Researcher: The target is a peptidase inhibitor family I36 protein from Actinoplanes siamensis: MERQMRFIKKLAAGLAGTGIVAGAVVTSANPALASNETRAGCPSGYVCLYNTTSYDSGILAKWSSSGAHNLSNVYNDHVIYNNQTDNWIFKVCTGYNGAGCGAAYPQDTAWVLNFTPINSVYVGPS

The starting design is a 66-residue minibinder: DEEIEKLLKKLYQIFKKNGMVFPPGSSVERILKATENSSFWKFIKNSENKKKAKSIIKKLKKLLEK

The predicted pose of the binder on its target:
């Protein structure tokens, strides 16, 4: 949580000073590009689930193929980032194999969600 | 600018109440562009929070016009 606030402040300050938008972490100096680049270790075309609520925690799981992807022992809050293209979405589902899915999360968005009741993640076209 | 930073902090707190965080590498401009998508606002169900966020966005856009 605090990392997201610091990140926002740094981006605002960086815009005032350089004219090139930094990447996901303080040390990234790459030009700002569309969701077609790797960001915070998440390749373009992927939905990435991180180990904690921080992008620095590393990726626990990532998916690019259409369909439901079952989870095992994923509890508490995690950040999940939709770095897909082609307007693909993800859903979090309380059952295995895509049973009981909720809202469709659009590309180029990120979310802190409680994964304790979640047993699969659906990825696919909207 | 301190005012822009303050407004972004307020906006983030409203988004966070709905589980929404900024994607990695987001600029102020990228965040504001995302709010132009009507589907974005479906995730902020509380009408007062929606009004507050839109007011903050209006102020941010004005400050960034130079």
């Amino acid at each position: 949580m605090e990392r997201q606030m610091r990140f926002i402040k740094k981006l605002a300050a960086g815009l005032a000073g350089t004219g090139i938008v930094a990447g996901a972490v303080v040390t990234s100096a790459n030009p700002a590009l569309a969701s077609n680049e790797t960001r915070a270790g998440c390749p373009s075309g992927y939905v990435c689930l991180y180990n904690t609520t921080s992008y620095d925690s590393g990726i626990l799981a990532k998916w690019s193929s259409s369909g439901a992807h079952n989870l095992s022992n994923v509890y508490n809050d995690h950040v999940i980032y939709n770095n897909q293209t082609d307007n693909w979405i993800f859903k979090v589902c309380t059952g295995y194999n895509g049973a009981g899915c909720g809202a469709a999360y659009p590309q180029d968005t990120a979310w802190v969600l409680n994964f304790t009741p979640i047993n699969s993640v659906y990825v696919g076209p909207s | 600018d301190e005012e822009i930073e303050k407004l972004l902090k307020k906006l983030y707190q409203i988004f966070k109440k709905n589980g929404m965080v900024f994607p990695p590498g987001s600029s102020v401009e990228r965040i504001l562009k995302a709010t132009e998508n009507s589907s974005f606002w479906k995730f902020i169900k509380n009408s007062e929070n929606k009004k507050k966020a839109k007011s903050i966005i209006k102020k941010l856009k004005k400050l960034l016009e130079k």

Where do they meet?

Modeller: A binder loop lies along a target strand, with G19 and V21 making backbone hydrogen bonds to the target's V112 and A110. The site includes the target's aromatic Y55, Y81, Y105 and W111, and its charged R39 and D108. Every structure and binding effect here is computed, not measured.

Researcher: The first mutant combines N18E and R30L. Binder N18 grazes target W111, while R30 forms a salt bridge with target D108 but sits near target R39. What happens?

Modeller: It is expected to enhance affinity and becomes the incumbent. The pose shifts, E18 still grazes W111, and L30 packs against R39 and D108. Removing repulsion between arginines may outweigh losing the salt bridge, though this mutant cannot separate the two mutations.

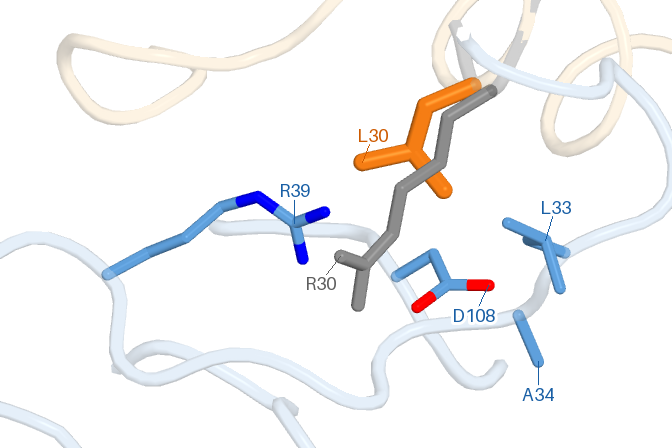
R30L near target R39 and D108, with the old side chain gray, the new one orange and target residues blue. In every panel, a dashed line is a polar contact in that particular model; the description keeps to bonds found in a majority of the models.

Researcher: What about L30R, trading that packing on target R39 and D108 for the original arginine?

Modeller: It comes out far behind in the prediction, with no reliable pose. Since E18 remains, the leucine appears essential to the previous gain.

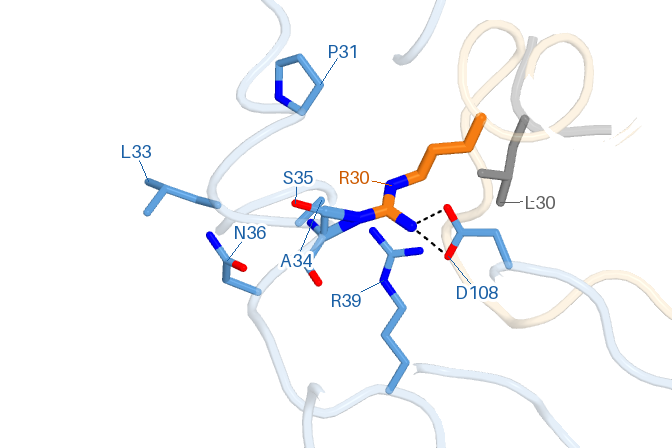
L30R near target R39 and D108.

Researcher: Next, M20K with F22V. Binder M20 rests on target T109 and W111, and F22 brushes target Y55 and D108.

Modeller: The pair underperforms badly in silico and cannot be placed with confidence. A charge against tryptophan may be costly, or valine may be too small to support the loop.

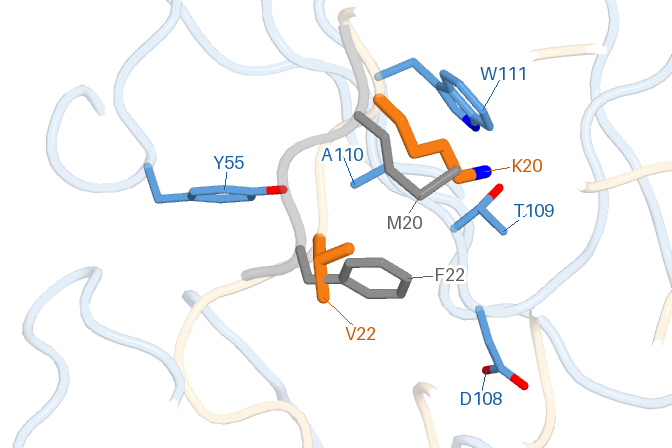
M20K and F22V overlaid on the incumbent's pose, near target Y55, T109 and W111.

Researcher: And I4M with S27W? Neither binder residue, in the first helix and a loop respectively, has a steady target contact.

Modeller: Together they are expected to reduce affinity sharply, and the pose becomes uncertain. The contacts do not explain why.

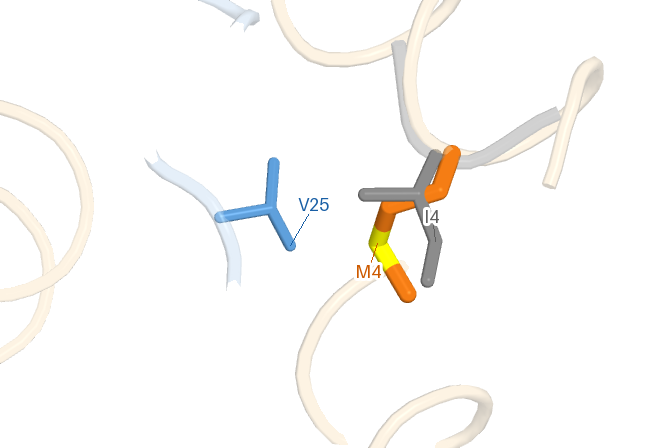
I4M overlaid on the incumbent's pose, near target V25.

Researcher: G25P changes a binder loop residue that only skims target R39. How does it fare?

Modeller: It falls far behind in the prediction, without a dependable pose. Proline restricts the backbone, so it may forbid a turn that glycine allows.

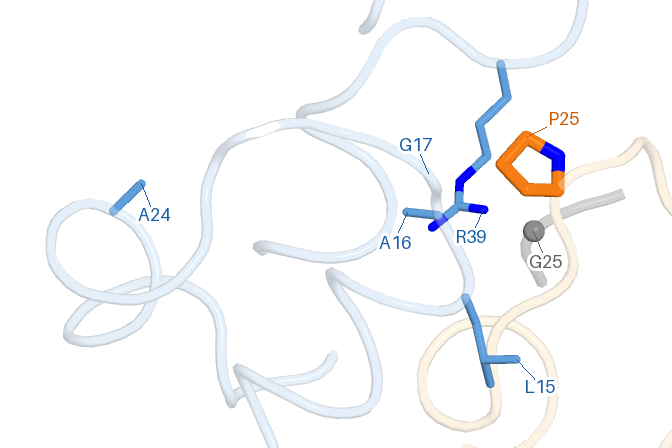
G25P near target A24 and R39.

Researcher: What of V28M with E29M, in the binder's second helix, where neither residue touches the target steadily?

Modeller: This mutant underperforms in silico. The pose moves, but neither methionine finds a lasting contact, so the cause is unclear.

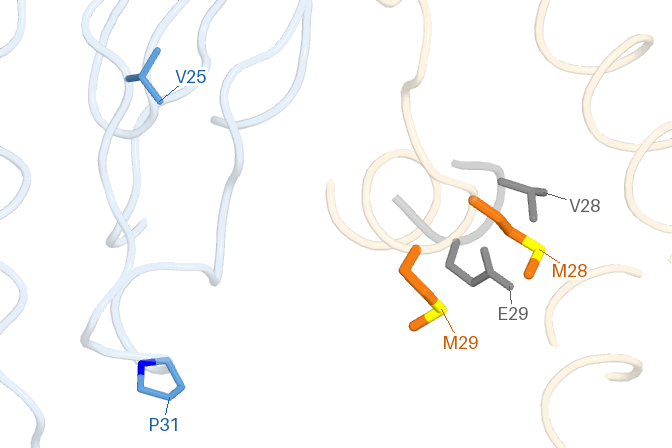
V28M and E29M near target V25 and P31.

Researcher: G19F adds a ring where the binder's backbone hydrogen-bonds to target V112. What follows?

Modeller: A large reduction in affinity is expected, and no trustworthy pose emerges. The bulky ring may prevent the backbones from pairing closely.

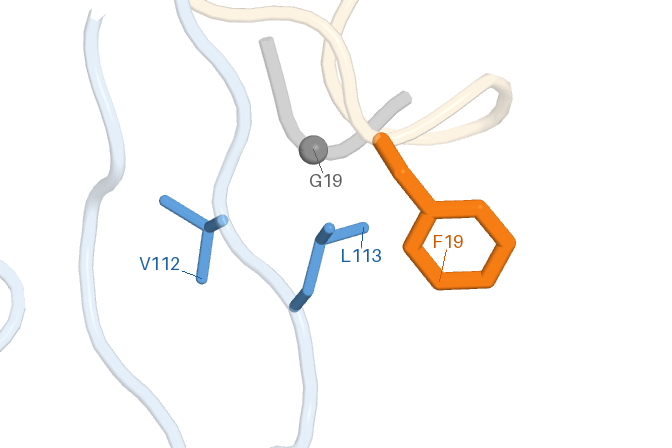
G19F near target V112 and L113.

Researcher: How about M20L, replacing the binder methionine that lies on target T109 and W111?

Modeller: It comes out ahead in the prediction and is carried forward. Leucine keeps both contacts, and in the shifted pose binder V21 gains packing on target V79 and V112. A shorter, less flexible hydrophobic side chain may seat the loop better.

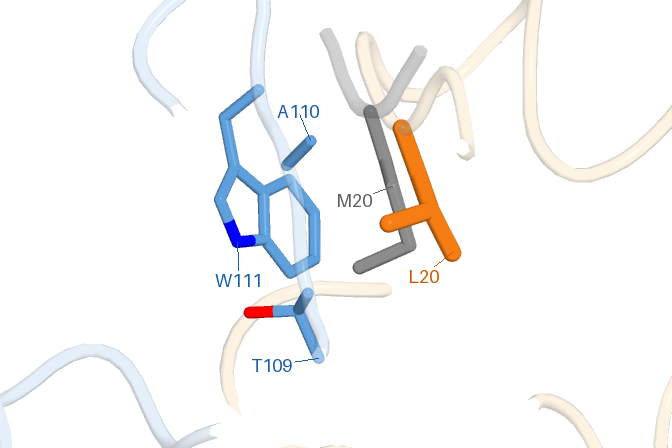
M20L near target T109, A110 and W111.

Researcher: Now P23E with L64F. Binder P23 packs against target Y55 and Y81, while L64, in the last helix, has no regular target contact.

Modeller: They underperform heavily in silico, leaving the placement unresolved. Exchanging a proline against two aromatic rings for a flexible acid is a plausible cause, but L64F could contribute.

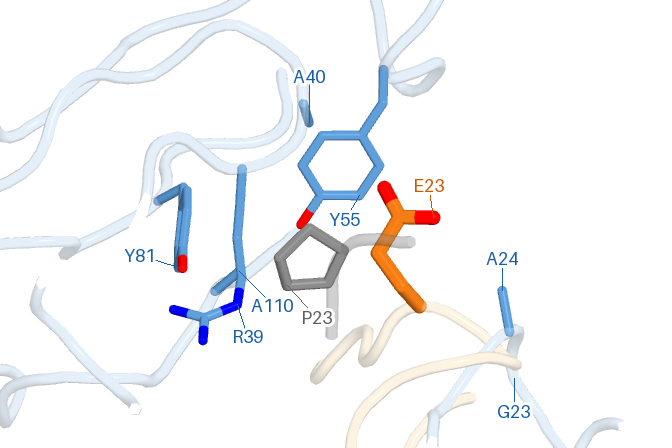
P23E overlaid on the incumbent's pose, near target Y55 and Y81.

Researcher: And P24E alone, at the neighbouring binder proline that leans on target Y55?

Modeller: That is expected to reduce affinity greatly, with no convincing pose. Proline probably supplies both loop stiffness and a nonpolar face for the tyrosine, and glutamate offers little of either.

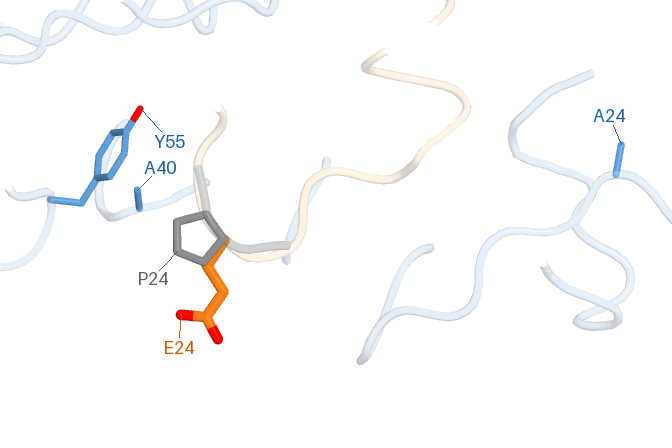
P24E near target A40 and Y55.

Researcher: What does L30N do? In the incumbent, that leucine touches target A34, R39 and D108.

Modeller: It lands far behind in the prediction and has no settled pose. Asparagine is uncharged and similar in size to leucine, so removing arginine's charge seems insufficient. Nonpolar packing probably matters too.

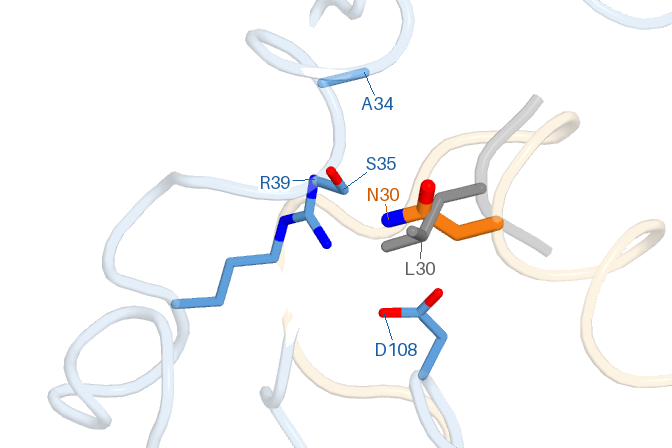
L30N near target A34, R39 and D108.

Researcher: F43H is in the binder's third helix, where phenylalanine contacts target A103, A104, Y105, P106 and W111. What is the result?

Modeller: It outperforms in silico and takes over as the incumbent. Histidine keeps that packing except on P106, and hydrogen-bonds to Y105 and the backbone of A104. As the pose adjusts, binder K42 reaches target A103, and binder L30 leaves target R39. A ring with polar nitrogens seems suited to a patch offering both flat surface and hydrogen-bond partners.

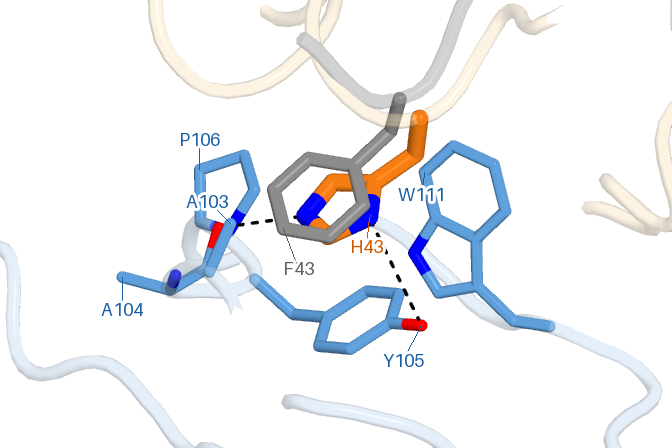
F43H near target A103, A104, Y105, P106 and W111.

Researcher: Then K33Y with K42I? Binder K33 only grazes target A32, and K42 has that contact with target A103.

Modeller: This comes out far behind in the prediction, and its position on the target is uncertain. Replacing two lysines with hydrophobic residues may disturb the binder's surface, but the contacts single out neither.

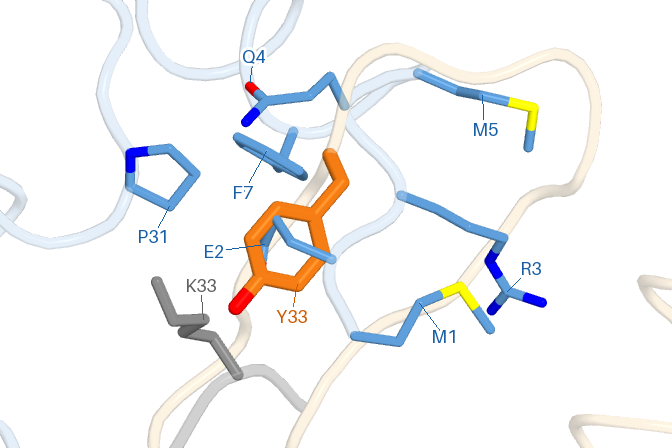
K33Y overlaid on the incumbent's pose, near target M5, F7 and P31.

Researcher: What about K33E alone, reversing the charge at that light contact with target A32?

Modeller: It comes out about level in the prediction, so the incumbent stays. The pose shifts and glutamate brushes target F7. Charge here seems to matter little.

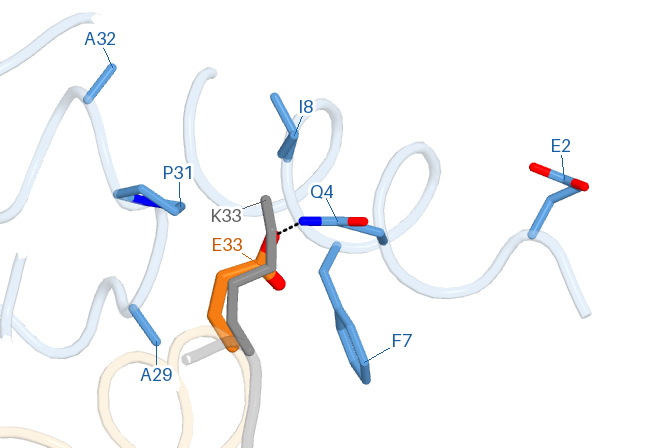
K33E near target F7, P31 and A32.

Researcher: F22I swaps out the binder loop's phenylalanine, which now packs on target T109. How does that go?

Modeller: Affinity is expected to drop steeply, and no firm pose is found. Isoleucine and the earlier valine both branch close to the backbone and lack a ring, so hydrophobicity alone probably cannot replace phenylalanine's shape.

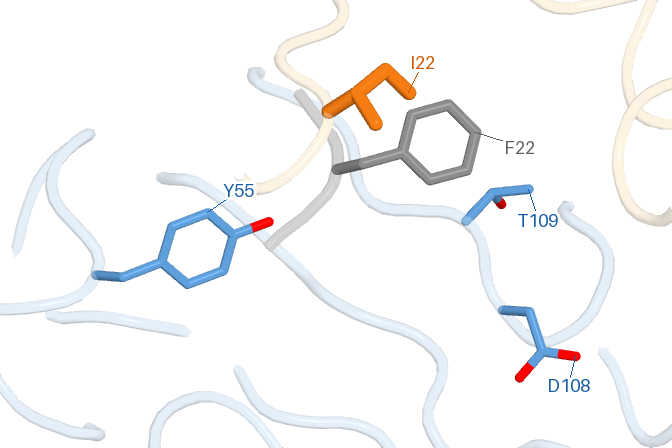
F22I overlaid on the incumbent's pose, near target Y55, D108 and T109.

Researcher: Next is L20N with P23L. Binder L20 sits on target W111, and P23 on target Y55 and Y81.

Modeller: The mutant underperforms by a wide margin in silico. In a shifted pose, N20 still touches W111 and hydrogen-bonds to target A110's backbone, while L23 contacts Y81 and A110 but not Y55. The new bond may not repay the loss of hydrophobic packing or loop rigidity, though neither mutation is isolated.

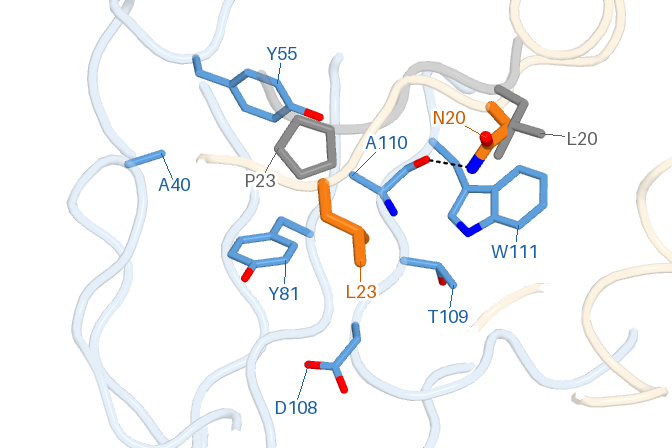
L20N and P23L near target Y55, Y81, A110 and W111.

Researcher: F40Y adds a hydroxyl to a ring in the binder's third helix that packs on target T109 and W111. Does that matter?

Modeller: It is expected to reduce affinity substantially. Tyrosine touches target P106 and T109 but loses W111. The binder loop makes some new contacts, yet V21 loses its hydrogen bond to target Y55 and its packing on target V112, and P23 leaves Y55. The longer, more polar side chain may push the interface out of alignment.

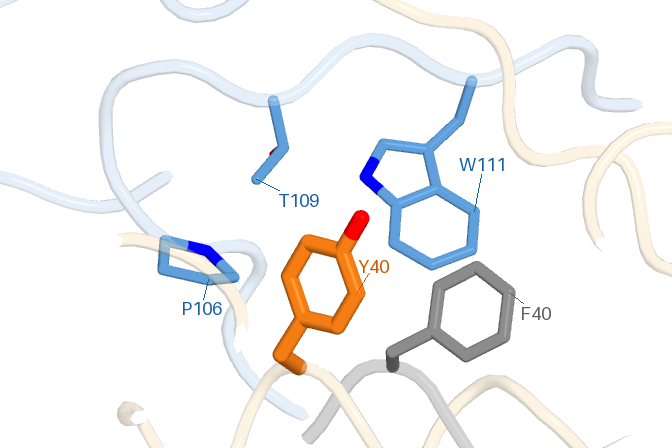
F40Y near target P106, T109 and W111.

Researcher: And E29Q, neutralising a binder glutamate that just skims target F7?

Modeller: It performs much like the incumbent in silico and is not kept. Glutamine grazes target T27, and the pose moves enough to take binder K42 off target A103. Neither that contact nor this charge appears important.

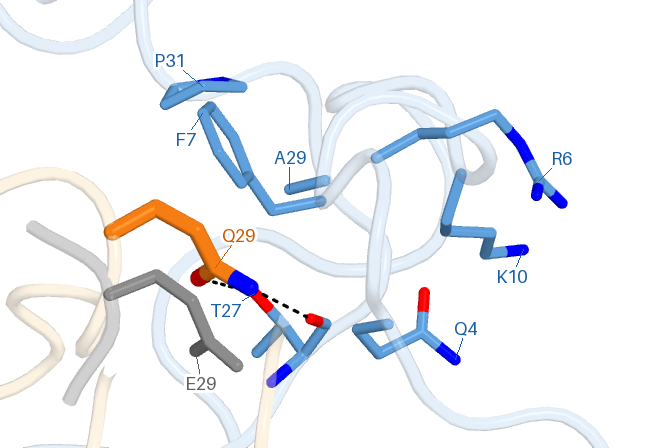
E29Q near target F7, T27 and P31.

Researcher: What about G19N with F40L? Binder G19 pairs with the backbone of target V112, and F40 lies against target T109 and W111.

Modeller: This mutant comes out far ahead in the prediction and becomes the incumbent. N19 keeps the backbone bond and adds packing on V112, while L40 retains T109 and W111. With the shift in pose, binder S39 meets target P106 and binder K42 leaves target A103. Asparagine may fit where phenylalanine is too bulky, and leucine may let the helix settle closer, but the credit cannot be divided.

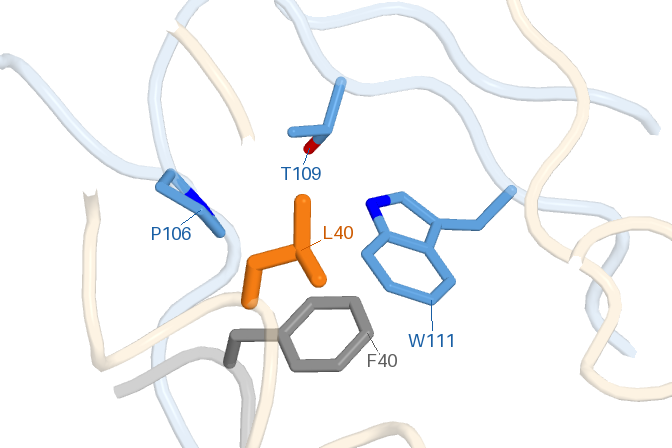
F40L near target P106, T109 and W111.

Researcher: Which design is best overall?

Modeller: That last mutant, carrying N18E, G19N, M20L, R30L, F40L and F43H. It far outperforms the starting design in silico, and its modelled interface is confident.

Its sequence is: DEEIEKLLKKLYQIFKKENLVFPPGSSVELILKATENSSLWKHIKNSENKKKAKSIIKKLKKLLEK

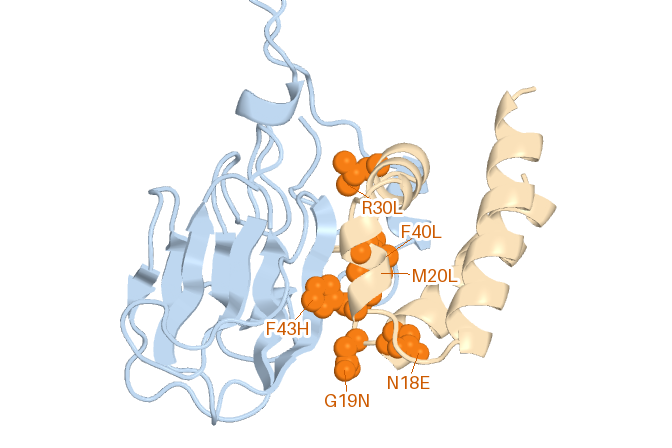
The final complex, with the target pale blue, the binder pale orange and side chains that differ from the start as orange spheres.

Researcher: So what does this target want from a binder?

Modeller: The predictions favor a loop that pairs with the target's strand, with binder N19 and V21 bonding through their backbones to V112 and A110, and V21 also to target Y55. Target W111 is the hub, surrounded by binder L20, V21, L40, H43 and I44. Leucine suits binder position 20 and, at least alongside N19, position 40, while 43 benefits from a ring that can hydrogen-bond. The predictions also favor binder prolines at 23 and 24 against the target's tyrosines, phenylalanine at 22, glycine at 25, and leucine at 30 against target D108.

They disfavor a bulky ring at binder position 19, isoleucine at 22, glutamate at 24, proline at 25, arginine or asparagine at 30, and tyrosine at 40. Lysine or asparagine at 20 and replacements for P23 also look risky, although that evidence comes only from paired mutations.